# Minibinder design against a DNA binding HTH domain-containing protein

The target was a DNA binding HTH domain-containing protein from an Acidobacteriota bacterium.

Target sequence: MAEQNLNGRLYQIVDELVCRGVTLEQARREFERQFIVASLKSNRGNFCRSARSLGVHRNTLRNKVSDLGIGAEDYDLPGRRQPRRRGRPVNGAAVPEAPTS

Starting binder sequence: SEEGELNEEDLEMIRLIEEILDLANEVIEIIREAKEEGESKERIEKLIFMAQMLFSFLKILLSKLMARVPSEEVDELKETVKKTKEEFEKEQQ

The predicted pose of the binder on its target:
């Protein structure tokens, strides 16, 4: 019924995207981005479990996350923060880092 | 700059975004019905894959449109896409 032409409508949309200059790389990147984010949400940010779910190696997933610009805010639940890092204004700011020579 | 006007190409892109949104909403409803009716896992997975593709296309097109026109002209579309995606994600829970 209403669902019987879904593939036909999808293919018409894809044809229009190609006509508008959407490249295969753009489509691949965005689809991978969304699929990876969904997996990371489902696994609460656990990379090992997400990689397993996606059928890729953990290192491959880590490289894709980096390449696709996925940050923790894209898949973390509200309220999670990164571990504290040195190099922020924790102690180095007390001394102008480049005292004149 | 002239990016403040909606020319025919911008209007056509908006119509395409709206067509994709319409299809995405239909796919989401069909997924819900398929789960209720106990349809095959394979069919439900194909429908989920289609929805993911549609949202990827929406993201690409919204980004292209926002690079050409002020965000105020597309804020309603952005909110509609966001809400539709949230509904899809809820259905996958």
């Amino acid at each position: 019924m209403a669902e019987q032409n879904l593939n036909g409508r999808l293919y018409q949309i894809v044809d229009e995207l190609v006509c508008r200059g959407v490249t295969l790389e753009q489509a691949r990147r965005e689809f991978e981005r969304q699929f990876i984010v969904a997996s990371l949400k489902s696994n609460r940010g656990n990379f090992c479990r997400s990689a397993r779910s996606l059928g890729v190696h953990r290192n491959t997933l880590r490289n894709k996350v980096s390449d696709l610009g996925i940050g923790a805010e894209d898949y973390d639940l509200p309220g999670r923060r990164q571990p504290r890092r040195r190099g922020r204004p924790v102690n180095g700011a007390a001394v102008p880092e480049a005292p004149t020579s | 700059s002239e990016e403040g006007e909606l020319n025919e190409e911008d209007l056509e892109m908006i119509r395409l975004i709206e067509e994709i949104l319409d299809l995405a909403n239909e796919v989401i409803e069909i997924i819900r019905e398929a789960k209720e009716e106990g349809e095959s896992k394979e069919r439900i997975e194909k429908l989920i894959f289609m929805a993911q593709m549609l949202f990827s296309f929406l993201k690409i097109l919204l980004s292209k449109l926002m690079a050409r026109v002020p965000s105020e002209e597309v804020d309603e579309l952005k909110e509609t896409v966001k809400k539709t995606k949230e509904e899809f994600e809820k259905e996958q829970q």

All structures and binding effects described here, however plausible, were computed rather than measured.

1. For the double mutant E12M and I60F, predicted binding deteriorated sharply relative to the starting sequence. In the binder, Glu12 on helix 1 had formed a salt bridge with target Arg20, and Ile60 on helix 2 had rested against target Val22, Gln26 and Glu30. The mutant could not be placed reliably on the target. Either the lost charge or the bulkier ring may have been responsible, and neither change was kept.

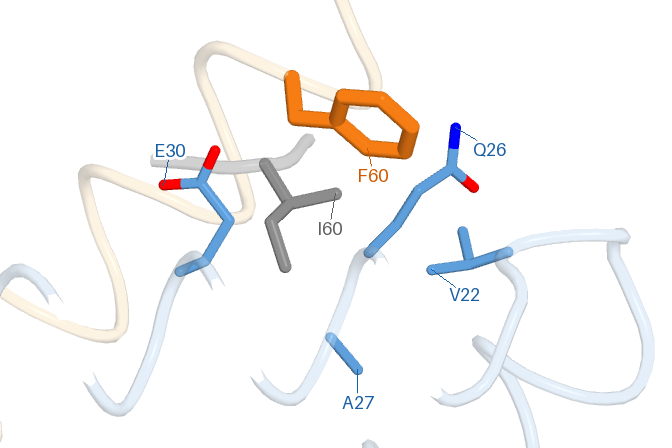
I60F beside target Val22, Gln26 and Glu30, with the old side chain in gray, the new one in orange and target residues in blue. Throughout, dashed lines are the polar contacts of just the one model drawn; the text counts only contacts that most of the models share.

2. With L16D, the binder was predicted to hold the target far less firmly. Leu16 on binder helix 1 had lain against target Glu16, and no dependable complex emerged without it. Aspartate probably both removed nonpolar packing and set a negative charge beside another. Leucine stayed.

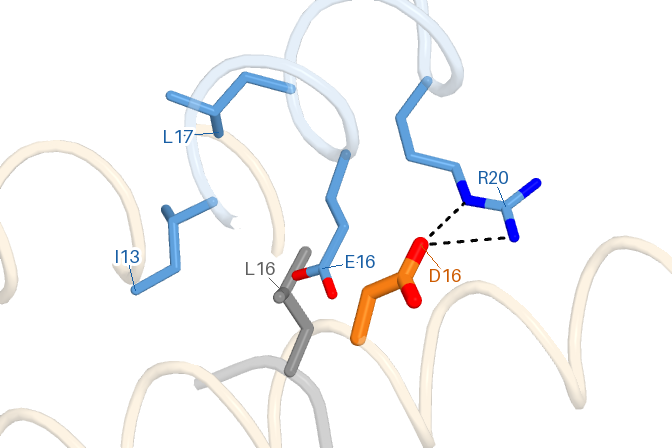
L16D with target Ile13, Glu16, Leu17 and Arg20.

3. The computed effect of Q52K, K85R and E89M on binding was strongly detrimental. Gln52 on binder helix 2 had touched target Phe31 and Phe35, while on helix 3 Lys85 had hydrogen-bonded to target Gln34 and Glu89 had paired with target Lys41. The mutant's binding mode was uncertain. A charge beside two aromatic rings and a broken salt bridge were both plausible causes, and all three changes were dropped.

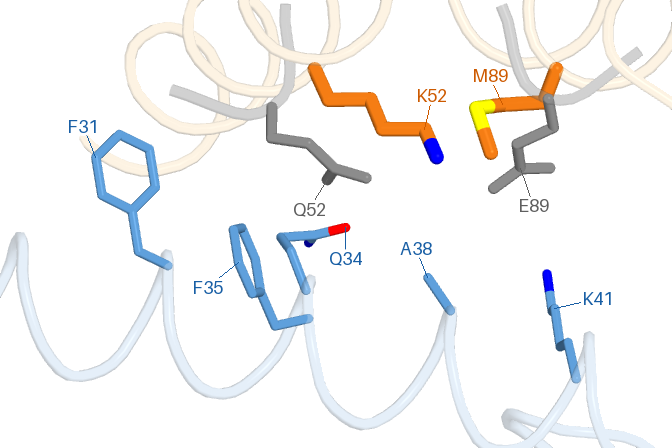
Q52K and E89M with target Phe31, Phe35 and Lys41.

4. Predicted affinity for Q52I was greatly improved. The binder's Ile52 kept the glutamine's contacts with target Phe31 and Phe35 and also reached target Gln34. A branched hydrocarbon probably suited this aromatic patch better than a polar amide, which is costly to bury. Elsewhere, the backbone of binder Glu12 gained a hydrogen bond to target Arg20. This mutant became the parent sequence.

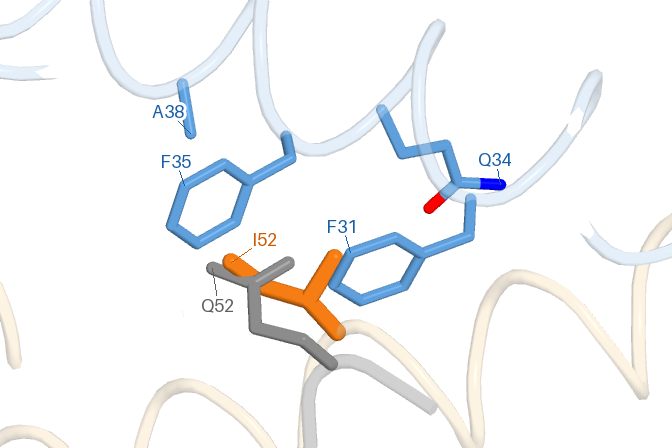
Q52I with target Phe31, Gln34 and Phe35.

5. For E9K, L23E and F57L, modelled binding fell far below that of the parent sequence, which was retained. Binder Glu9 had only grazed target Arg20, but Leu23 had covered target Leu6 and Arg9, and Phe57 had sat against target Ile13, Val14 and Leu17. No convincing complex was found. Charging one hydrophobic contact and shrinking another probably weakened the nonpolar core, though the changes were not tested separately.

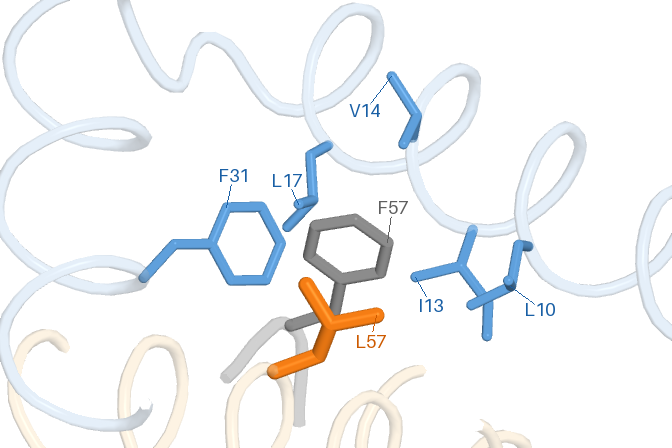
F57L with target Ile13, Val14 and Leu17.

6. With S56E, the binder was expected to grip the target much more weakly. Ser56 on binder helix 2 had fitted against target Glu30 and Phe31, and the mutant had no well-defined bound position. Glutamate may have been too long for this spot, with repulsion from target Glu30 adding to the cost. The change was discarded.

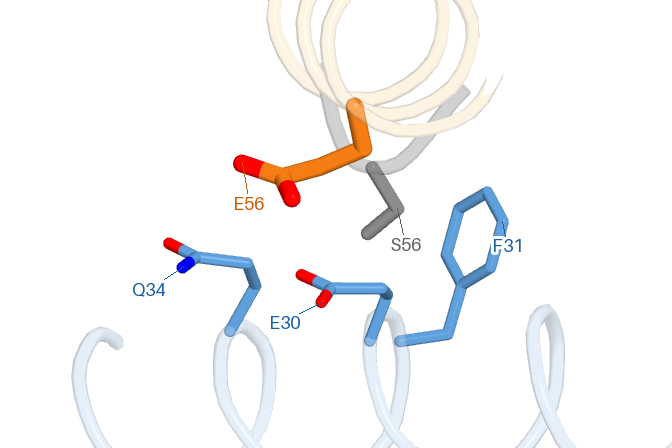
S56E with target Glu30, Phe31 and Gln34.

7. The predicted effect of E26F, I52L and F57H was highly unfavorable, and the parent sequence stood. The changes removed the salt bridge from binder Glu26 to target Arg9, reshaped the side chain facing target Phe31, Gln34 and Phe35, and put a polar ring where binder Phe57 had met target Ile13, Val14 and Leu17. The complex could not be modelled with confidence. Losing Phe57 was a plausible cause, as in mutant 5, but again it was not isolated.

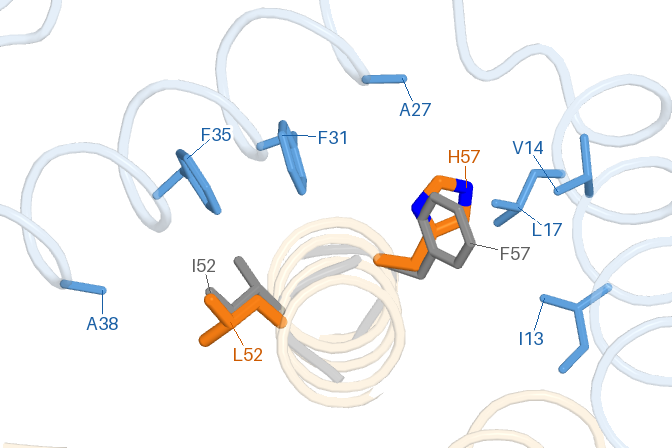
F57H and I52L, with the mutant overlaid on the parent's pose, near target Ile13, Leu17, Phe31 and Phe35.

8. Computed affinity for M13T with S56H was severely compromised. Met13 on binder helix 1 had made only glancing contact with target Arg20, whereas Ser56 had lain directly against target Glu30 and Phe31. No reliable arrangement was obtained. Crowding by the histidine ring seemed the likelier explanation, although a contribution from threonine could not be excluded. Neither change was carried forward.

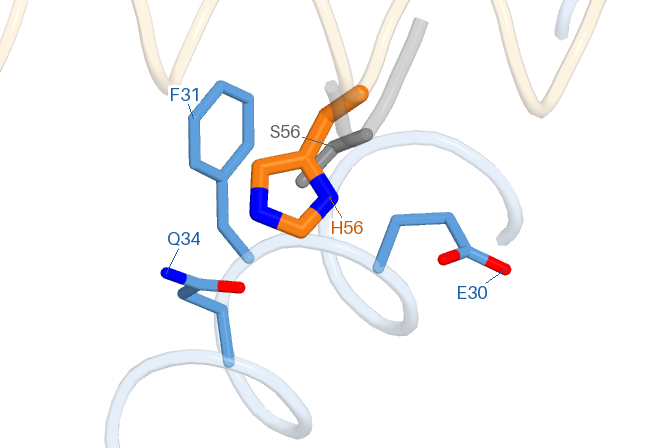
S56H with target Glu30, Phe31 and Gln34.

9. For E26Y and S56I, predicted binding deteriorated steeply, and both were rejected. Binder Tyr26 gave up the salt bridge to target Arg9 and leaned on target Leu6. Ile56 kept the serine's contacts and extended to target Gln34 and Phe35. Binder Phe57 and Lys64 gained contacts too, but Phe49 left target Phe31, Met50 left target Leu10, and the Glu12 backbone lost its bond to target Arg20. The larger residue at 56 may have shifted the fit, so that extra contacts brought no benefit.

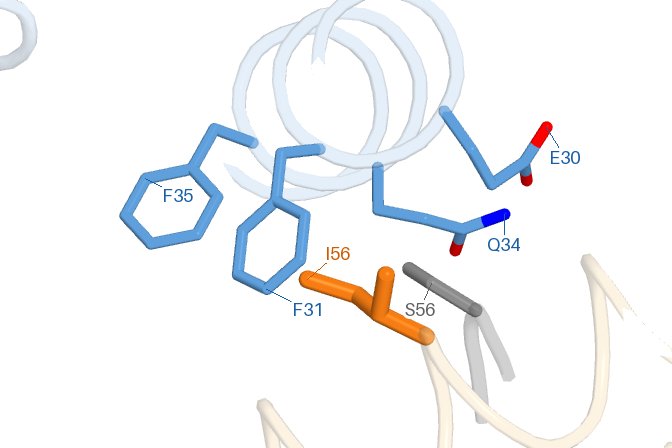
S56I with target Glu30, Phe31, Gln34 and Phe35.

10. With R43A, the binder was predicted to hold the target about as firmly as before. Arg43 on binder helix 2 had formed a salt bridge with target Glu3, and alanine made no lasting contact. The pair, near the target's N-terminus, apparently contributed little, as is common for salt bridges open to water. The parent sequence kept its arginine.

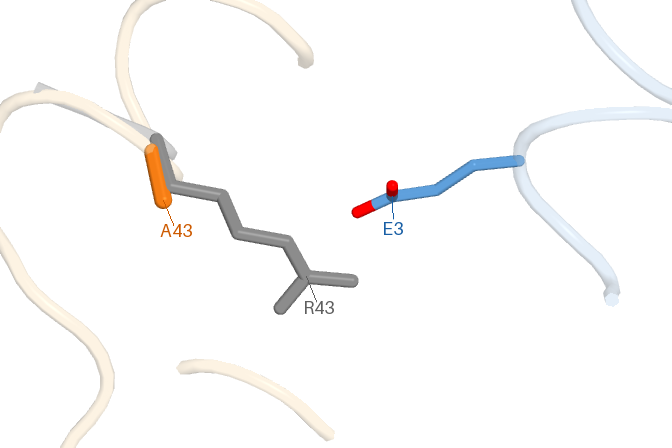
R43A with target Glu3.

11. The modelled effect of S56R on binding was very damaging, and it was not adopted. Arginine might have paired with target Glu30, which binder Ser56 had touched along with Phe31, yet no credible complex resulted. Since single changes to either charge had now fared badly, limited room seemed a better explanation than charge.

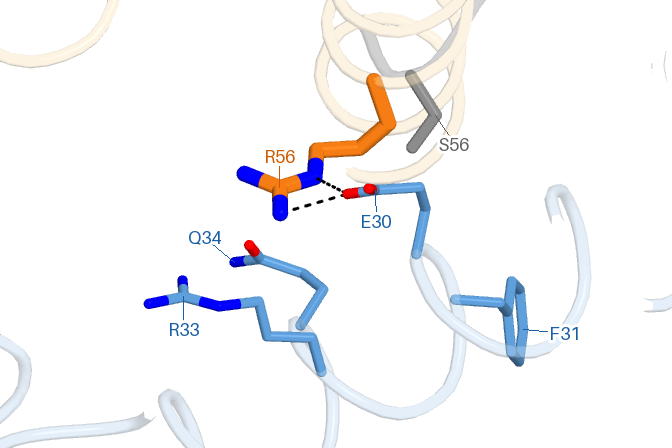
S56R with target Glu30, Phe31, Arg33 and Gln34.

12. Predicted affinity for F49Y was essentially unaltered. Phe49 on binder helix 2 had contacted target Phe31 and Phe35, while tyrosine only brushed Phe31. That so much contact could go at no evident cost suggested that this ring was not an anchor. The parent sequence was left as it was.

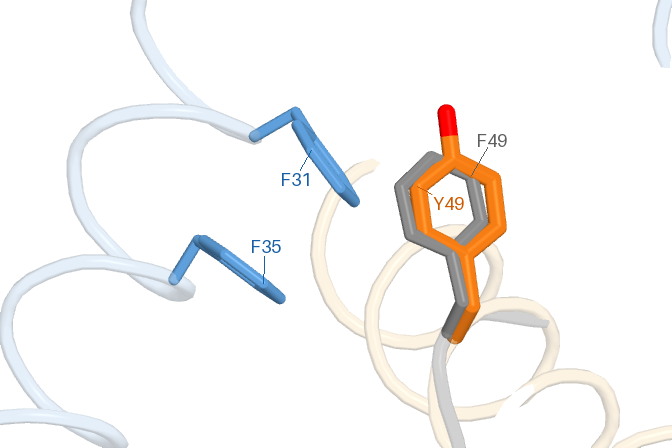
F49Y with target Phe31 and Phe35.

13. For M13D and K64R, computed binding improved on the parent sequence. Binder Asp13 formed a salt bridge with target Arg20, which methionine had hardly reached. On helix 2, Lys64 had lacked a steady partner, but Arg64 hydrogen-bonded to the backbone of the same target arginine, despite their like charges. The binder's backbone bond to Arg20 moved from Glu12 to Glu9, Leu16 gained target Leu17, and Ile60 gained target Gln26. Engaging both the side chain and backbone of Arg20 probably helped, though the credit could not be divided. Both changes entered the parent sequence.

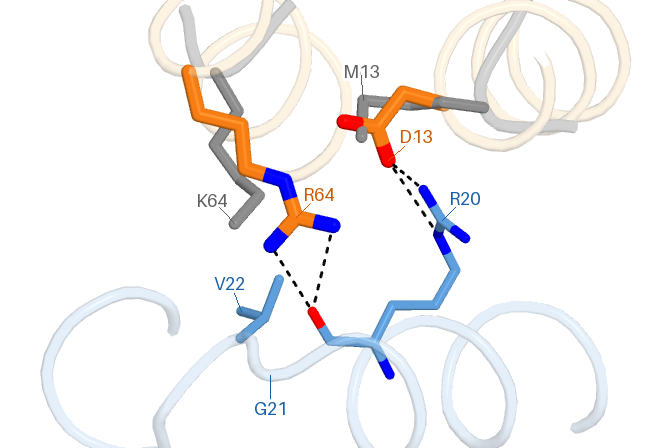
K64R and M13D with target Arg20, Gly21 and Val22.

14. With E19Y, S56N and K59Y, the binder's predicted hold on the target was far weaker, and none was kept. Tyr19 on binder helix 1 replaced a glutamate lying near target Glu16, hydrogen-bonded to target Arg9 and touched Ile13. Binder Asn56 traded target Glu30 for Gln34, and Tyr59 added Gln34 to the lysine's contact with Glu30. Among other shifts, binder Ile52 lost target Phe31 and Leu16 lost target Leu17. Enlarging residues 56 and 59 may have displaced helix 2, outweighing any gain at 19.

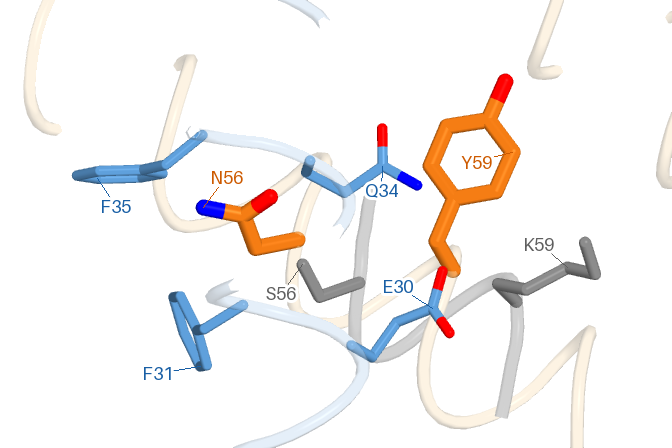
S56N and K59Y with target Glu30, Phe31 and Gln34.

15. The predicted effect of E19T, F49T and M53L on binding was favorable. Binder Thr19 removed the negative charge near target Glu16 and settled against target Ile13. Thr49 touched target Phe31, whereas the parent's phenylalanine had by then rested on Phe35. Leu53 on helix 2 kept the methionine's contacts with target Leu10 and Phe31. Relief of repulsion and more compact packing were plausible reasons, but no change was tested alone. All three joined the parent sequence.

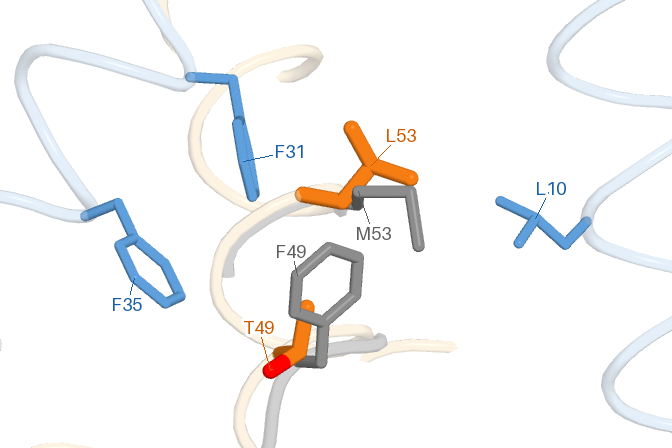
M53L and F49T with target Leu10, Phe31 and Phe35.

16. Modelled affinity for L16W, I20M and L47Q was heavily compromised. Binder Leu16 had lain against target Glu16 and Leu17, and Ile20 against target Ile13, while Leu47 had scarcely reached target Glu3 and Leu6. The mutant's placement was unresolved. Tryptophan may have been too bulky for a site that seemed to suit leucine, although the other changes could also have disturbed packing. All were set aside.

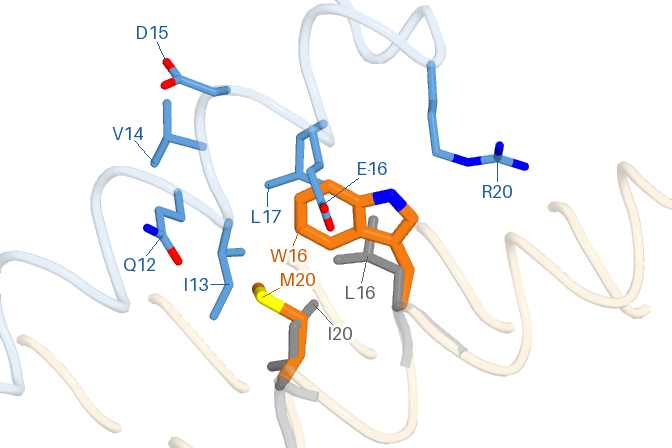
L16W and I20M, with the mutant overlaid on the parent's pose, near target Ile13, Glu16, Leu17 and Arg20.

17. For E9G, I28V and I30M, all on binder helix 1, predicted binding remained about the same. Gly9 preserved the hydrogen bond to target Arg20, which came from the backbone and needed no side chain. Residue 28 had no steady target contact in either form, and Met30 met target Leu6 as isoleucine had. Binder Met50 lost target Leu10 without apparent penalty. The parent sequence was retained.

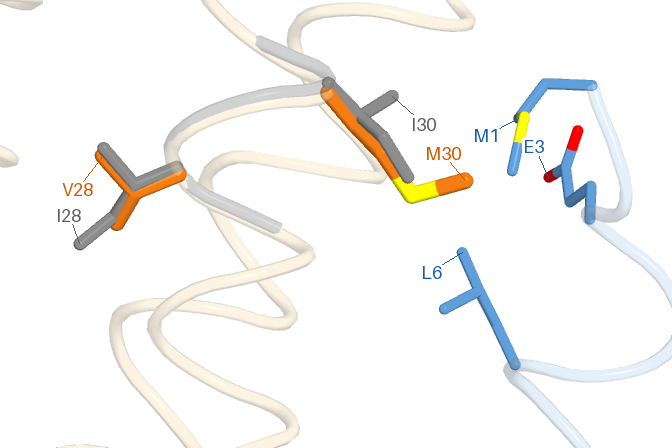
I30M and I28V with target Met1, Glu3 and Leu6.

18. With K59L, the binder was predicted to hold the target less firmly. Leu59 on helix 2 kept the lysine's contact with target Glu30 and added Gln34, but the backbone of binder Phe55 lost its hydrogen bond to that glutamine. Binder Leu16 and Met50 also lost target Leu17 and Leu10, respectively, and Lys85 drew near the like-charged target Lys41. Lysine's positive charge probably suited acidic Glu30 better than an uncharged side chain did, and it was kept.

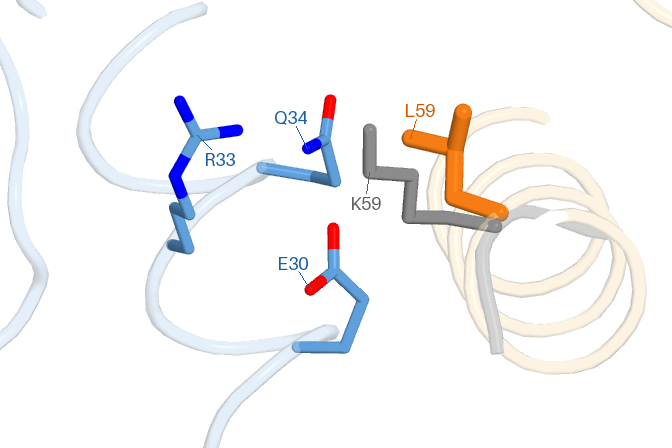
K59L with target Glu30, Arg33 and Gln34.

The best design overall was mutant 15, which carried M13D, E19T, F49T, Q52I, M53L and K64R. Its interface was modelled with confidence, and it was predicted to bind far better than the starting sequence.

Final binder sequence: SEEGELNEEDLEDIRLIETILDLANEVIEIIREAKEEGESKERIEKLITMAILLFSFLKILLSRLMARVPSEEVDELKETVKKTKEEFEKEQQ

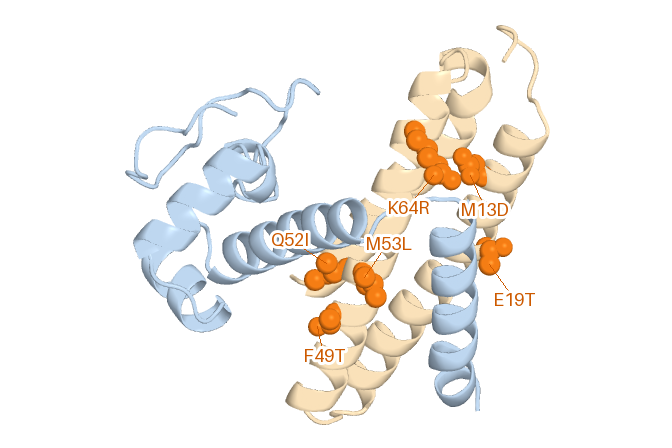
The whole final complex, with the target in pale blue, the binder in pale orange and side chains that differ from the start as orange spheres.

The predictions favored hydrophobic cover for target Leu6, Leu10, Ile13, Val14 and Leu17, supplied by binder Leu16, Ile20, Leu23, Met50, Leu53, Phe57 and their neighbors. The clearest single gain came from isoleucine at binder position 52, against target Phe31 and Phe35. Around this core, they favored Asp13 with Arg64 to engage target Arg20, an uncharged Thr19 in place of the glutamate near target Glu16, and Lys59 beside target Glu30, though only the last was tested alone. Binder positions 43 and 49 tolerated change, as did 9, 28 and 30 together. The predictions went against an acid at binder position 16, against every mutant that replaced Phe57 or the Glu26 paired with target Arg9 (always alongside other changes), and most consistently against anything larger than serine at binder position 56.